Target, a type II secretion system F family protein from Latilactobacillus sakei (possibly a single domain): MYKLRQQAQFYADFLQLLGRLLENGFSLQQAFAFLPIVFPKQRQWLNQVNQALEKGDSLAVSLAHVDFPTDYVGQIELTELQGNLGQCLWHLGQIQSIRQKRRREIRGVLAYPLFLLAFLGA

Starting minibinder, 69 residues: SPPTPEEVVKRFIDDAKFIIELAARSGADEDDEEKLEKQLKELKEFLEALFEKFLEAMRRAIRERLNNN

The predicted pose of the binder on its target:
Amino acid sequence: MYKLRQQAQFYADFLQLLGRLLENGFSLQQAFAFLPIVFPKQRQWLNQVNQALEKGDSLAVSLAHVDFPTDYVGQIELTELQGNLGQCLWHLGQIQSIRQKRRREIRGVLAYPLFLLAFLGA
Amino acid sequence: SPPTPEEVVKRFIDDAKFIIELAARSGADEDDEEKLEKQLKELKEFLEALFEKFLEAMRRAIRERLNNN
């Protein structure tokens, strides 16, 4: 559970930061030189993506190599064709961050009723 | 449409804050003083690159404002 939450938070932060860097005029290659500075625990993951980019793969294909969520990969692929990659990445990161917040809120709302049902069922 | 000078400034401040927050999270788990010093030096280089991009965006935004007057 903690590994899945940490990975989901990383994906949100990664998408937001990468999107911001592209919006500031950094190339993908420049952005991936800087990303490990703020994500040192995911350095190997980032290096794998960057190696695929250096071979000429698109960002979408490169992320597929590291099992990035398929629905995000598809959205990224469409935006690479249309030329709004930085805005797409930023928006996907915001969506991912909101999903993590809502999952915590739903769990909190359900915890008390589930506790009561377990207690009474005993 | 191109951003206004005010939007460029806000974006730079927000982006710098976000980068610093991410770096602070990564540094909170690091106990090695040599690695922390290296990370801080690299963070400075990162923020300097962001600042140069900010200056480029500001020059464009100011030129665009003058052309629209």

The target site is mostly helical, with loop residues at its edges. Its hydrophobic patch includes L17, L21, F26, F34, I37 and V38, bordered by polar D13, R20, N24 and K41. The binder meets it mainly through two helices. All structures and binding effects here are computed estimates that only experiments could confirm.

Each substitution is made in the binder and judged against the reference, the best design so far, initially the starting one.

## D14Y

Problem: I only have budget for variants that improve binding. Does D14Y qualify?

Solution: It doesn't; predicted binding is about flat. On the binder's first helix, aspartate only grazes target R20, and tyrosine does the same. Binder F18 also loses its packing against R20, at no evident cost.

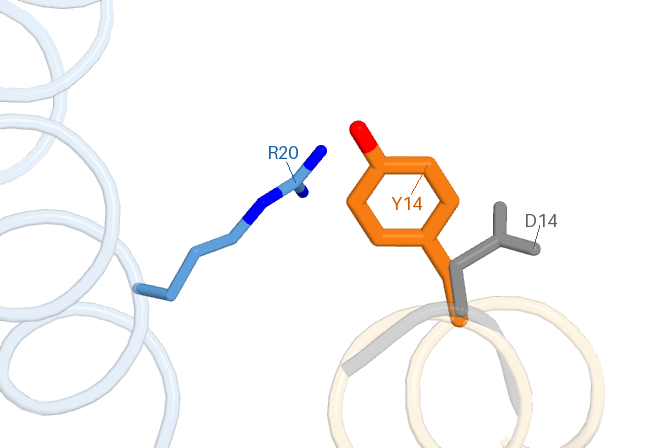
D14Y beside target R20, with the old side chain gray, the new one orange and target residues blue, as in all close-ups. These views use one predicted model apiece and draw its polar contacts as dashes; a bond that most other predictions lack is treated as absent in the text.

## D15K

Problem: Can D15K be regarded as beneficial for engagement of the target?

Solution: No, it is predicted to be highly detrimental. D15, on the first helix, packs against target R20, forms a salt bridge with it and hydrogen-bonds to target N24. The variant has no reliable pose, but lysine probably replaces attraction to the arginine with repulsion.

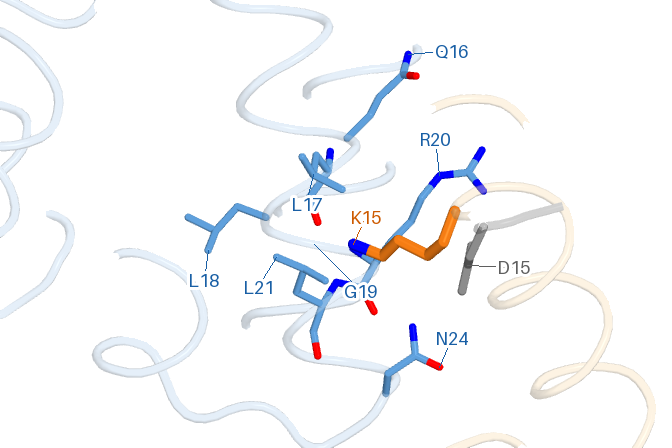
D15K with target L17, R20 and N24.

## E42K

Problem: True or false: the E42K variant would outperform the reference in binding the target.

Solution: False, it is expected to underperform. E42, on the second helix, rests against target I37, and the variant cannot be placed with confidence. No salt bridge is at stake, so the cause is unclear; lysine's length or positive charge may suit this spot poorly.

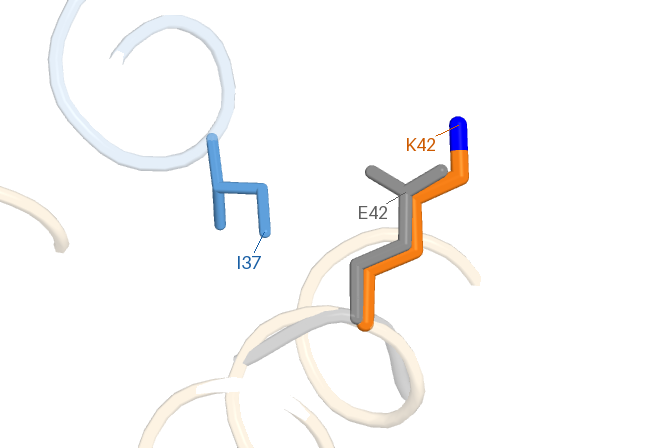
E42K beside target I37.

## S26V

Problem: If my budget covers only improved binders, does S26V qualify?

Solution: It doesn't; predicted binding drops sharply. The small S26 on the first helix sits against target loop residue P40. With valine, the binding pose is uncertain. Space may be too limited here for a larger side chain.

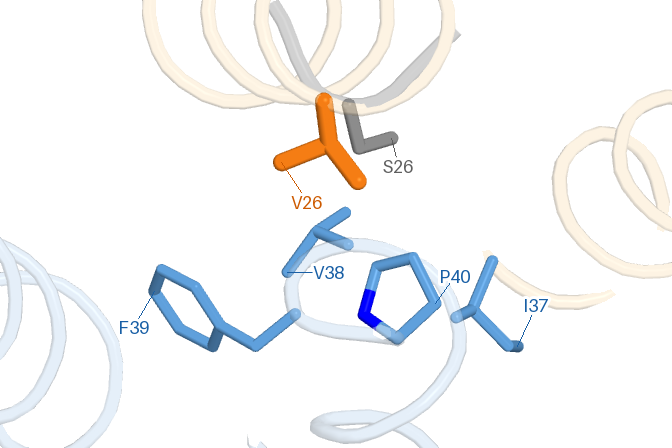
S26V with target I37, V38, F39 and P40.

## K53S

Problem: Is K53S beneficial for engaging the target?

Solution: No, the modelled effect is strongly detrimental. From the second helix, K53 lies along target G25 and F26 and hydrogen-bonds to the G25 backbone. No dependable pose emerges for the variant, and serine is presumably too short to supply either the packing or the bond.

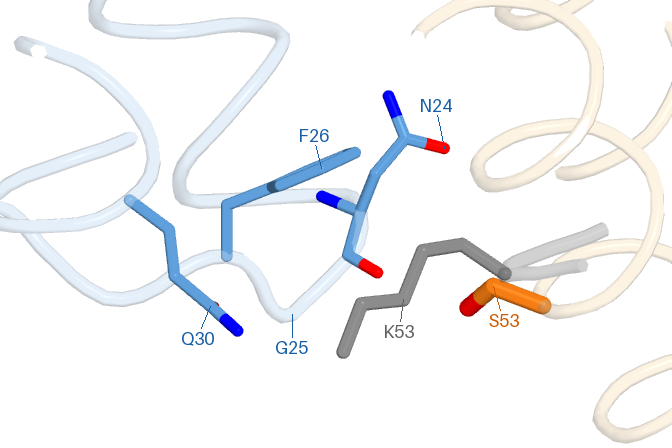
K53S with target N24, G25, F26 and Q30.

## F46Y

Problem: True or false: F46Y would bind the target better than the reference.

Solution: False, it is predicted to do far worse. F46, on the second helix, nestles among target L17, L21, F34 and V38. The tyrosine variant lacks a trustworthy pose. Its hydroxyl would plausibly crowd this nonpolar patch and be buried without a hydrogen-bond partner.

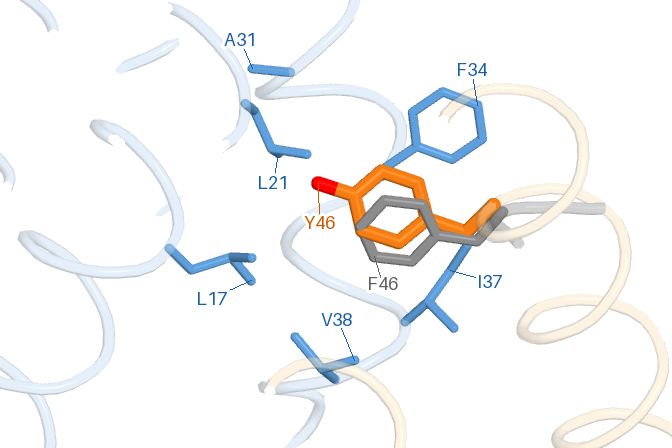
F46Y among target L17, L21, F34, I37 and V38.

## S26M

Problem: I can fund only gains in binding. Does S26M qualify?

Solution: It doesn't; computed binding goes down, though less than with valine. Again no convincing pose replaces the one with serine against target P40. Both results suggest limited room, with flexible methionine perhaps bending aside more easily than branched valine.

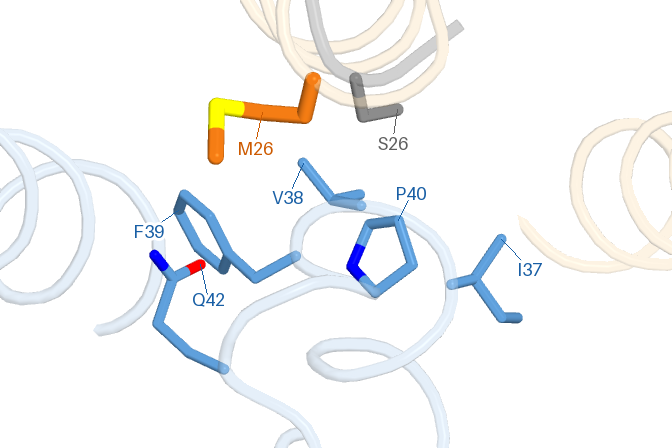
S26M with target V38, F39, P40 and Q42.

## F18Y

Problem: Can F18Y be considered beneficial for target engagement?

Solution: No, it is predicted to be very harmful. The F18 ring on the first helix lies against target Q16, L17 and R20. The variant's placement is unreliable, so it is only an inference that this snug fit cannot accommodate a hydroxyl.

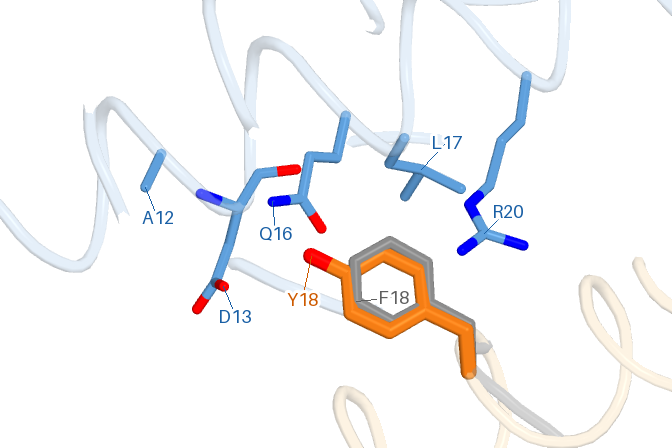
F18Y with target D13, Q16, L17 and R20.

## E42D

Problem: True or false: the E42D variant would beat the reference at binding.

Solution: True, it is predicted to outperform it, and it becomes the reference. Aspartate touches target I37 just as glutamate does, so the contacts do not explain the gain. Taken with E42K, the result suggests that a short, acidic side chain suits this position.

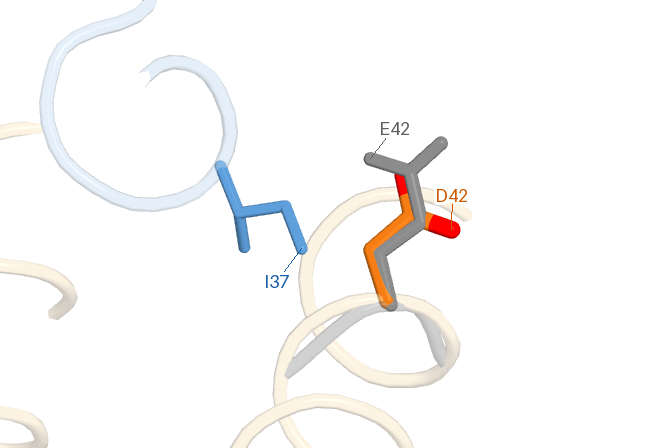
E42D beside target I37.

## E48P

Problem: My budget is reserved for stronger binders. Does E48P qualify?

Solution: It doesn't; expected binding falls steeply. E48 has no steady target contact, yet the variant has no credible pose. Proline lacks the backbone NH that helical hydrogen bonding needs, and it probably distorts the second helix between interface residues F46 and A49.

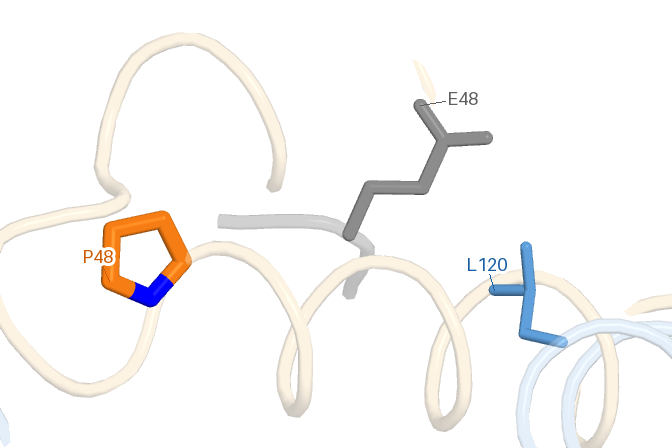
E48P with target L120.

## F46W

Problem: Does F46W benefit engagement of the target?

Solution: No, it is computed to be severely detrimental. In the current reference, F46 contacts target L17, L21, F34, I37 and V38. Tryptophan, like tyrosine, leaves the pose unresolved, which suggests that the patch cannot take anything larger than phenylalanine.

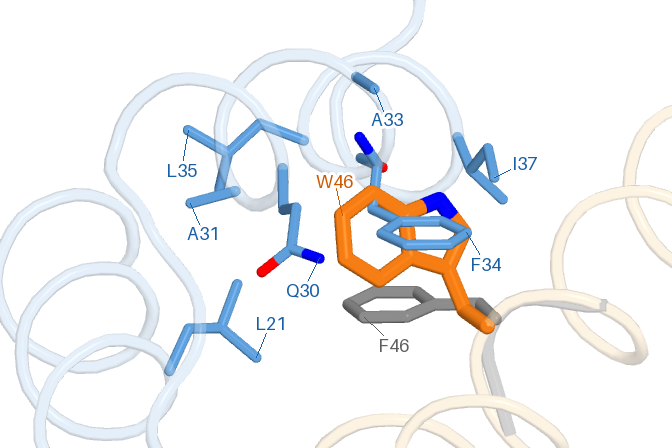
F46W with target L21, Q30, F34 and I37.

## L50F

Problem: True or false: L50F would outperform the reference in binding.

Solution: False, it is predicted to underperform. On the second helix, leucine touches target N24, while phenylalanine also reaches L21 and F26. However, binder F18 loses target R20, binder F46 loses target L17, and binder K53 loses its hydrogen bond to target G25. The ring seems to win its contacts by displacing more useful ones.

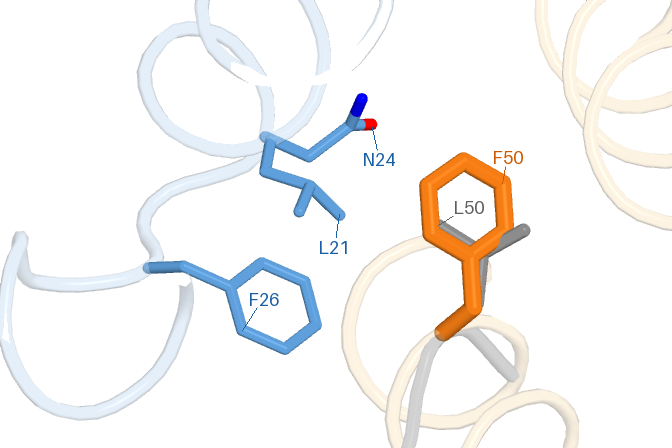
L50F with target L21, N24 and F26.

## K17A

Problem: I can afford only variants that bind better. Does K17A qualify?

Solution: It qualifies; predicted binding rises greatly, and this variant, which retains E42D, becomes the reference. Neither lysine nor alanine at this first-helix position touches the target steadily, so contacts offer no explanation. Alanine may stabilize the helix carrying D15 and F18, or removing the positive charge may help.

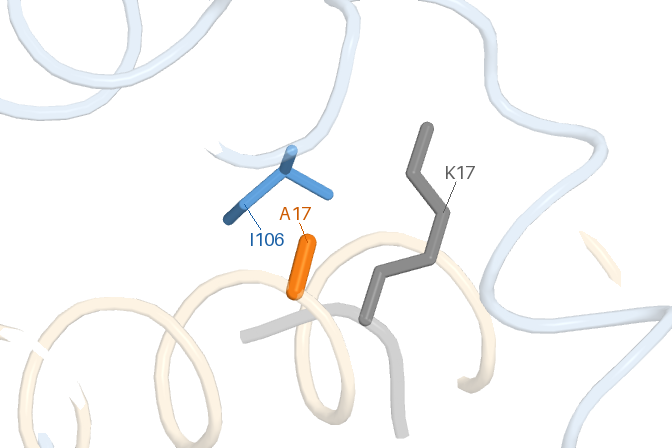
K17A with target I106.

## D29E

Problem: Can D29E be regarded as beneficial for target engagement?

Solution: No, it is inconsequential in the prediction, and D29 stays. This binder loop residue only brushes target K41 in the current reference. The longer glutamate forms a salt bridge with K41, and the pose shifts. An exposed charge pair at the rim may be worth little, since water competes for both partners.

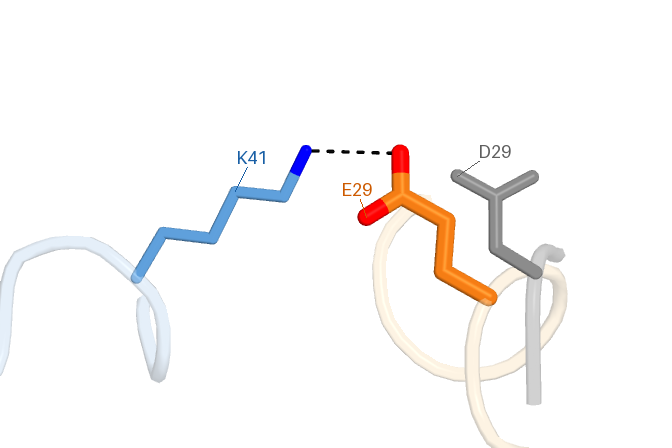
D29E beside target K41.

## E21K

Problem: True or false: the E21K variant would surpass the reference in binding.

Solution: False, the two are expected to roughly tie. Neither side chain at this first-helix position keeps a contact with the target, which probably explains why charge reversal is tolerated here but not at binder D15.

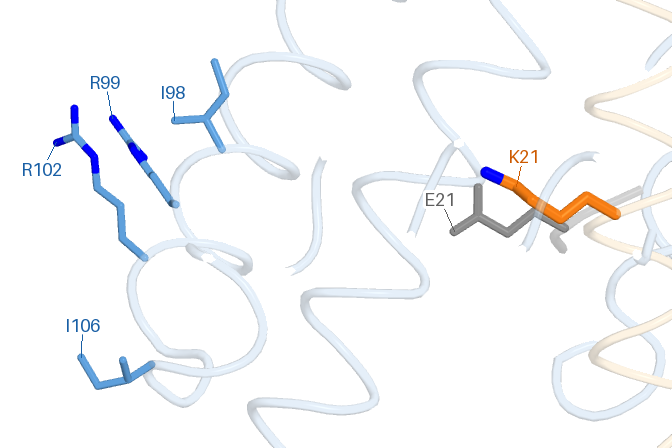
E21K with target I98, R99, R102 and I106.

## E6P

Problem: With a budget only for improved binding, does E6P qualify?

Solution: It doesn't; modelled binding is essentially level. The position has no steady target contact before or after. It lies near the start of the first helix, where proline is usually easier to accommodate than in mid-helix, as with E48P.

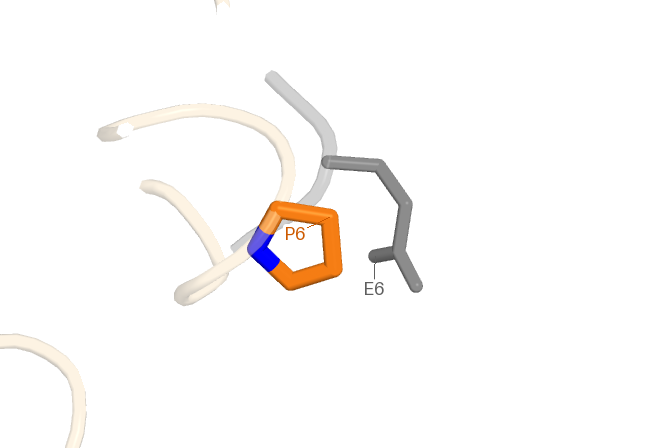
E6P, with no target residue close enough to be drawn.

## F46M

Problem: Is F46M beneficial for engagement of the target?

Solution: No, it is predicted to be detrimental, though less so than tyrosine or tryptophan. Methionine keeps phenylalanine's contacts with target L17, L21, F34 and V38, while binder K53 stops packing against target G25. A flexible chain probably fills the patch less well than a rigid ring.

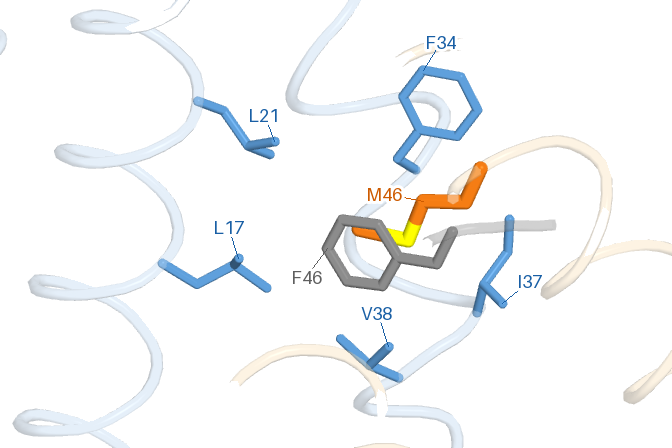
F46M among target L17, L21, F34, I37 and V38.

## I13G

Problem: True or false: I13G would outdo the reference in binding the target.

Solution: False, they are predicted to finish about even. Neither residue at this first-helix position holds a target contact. Binder F18 loses its packing against target R20, but as with D14Y, that loss appears tolerable.

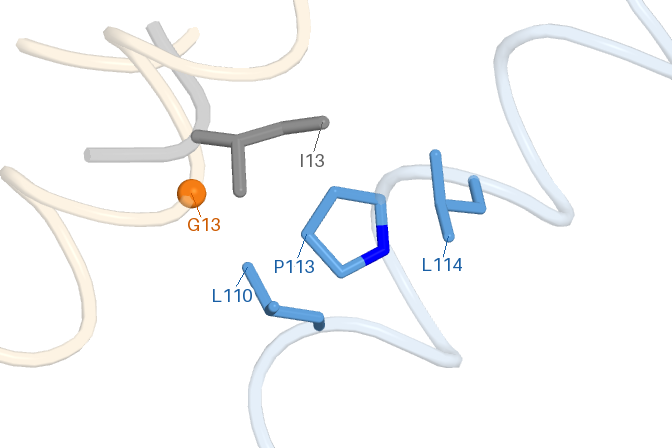
I13G with target L110, P113 and L114.

## The resulting design

The best design carries E42D and K17A and is predicted to bind far better than the start, with a confidently modelled interface.

Final sequence: SPPTPEEVVKRFIDDAAFIIELAARSGADEDDEEKLEKQLKDLKEFLEALFEKFLEAMRRAIRERLNNN

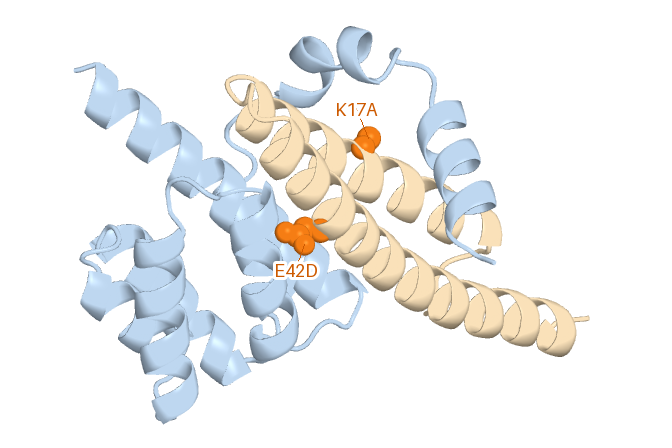
The final complex, with the target pale blue, the binder pale orange and the side chains that differ from the start as orange spheres.

## What this target wants

The predictions favor a closely fitted hydrophobic center: binder F46 on target L17, L21, F34 and V38, and binder F18 on target Q16, L17 and R20. Phenylalanine beats every alternative tried at both positions. Binder I19, L22 and A49 extend this packing, and binder R25 pairs with target D13, though none of these four is tested.

Around that center, the predictions favor an acid at binder position 15 for target R20 and N24, and a long hydrogen-bond donor at 53 for the target G25 backbone. They prefer small serine at 26 against target P40, short aspartate at 42 against target I37, and leucine at 50 beside target N24. Alanine at binder position 17 gives the largest predicted gain without any steady contact.

They argue against lysine at 15 or 42, extra bulk at 18, 26, 46 or 50, a shortened side chain at 53, and proline within the second helix. New contacts alone, whether an aromatic ring's or a salt bridge at the rim, do not guarantee better predicted binding.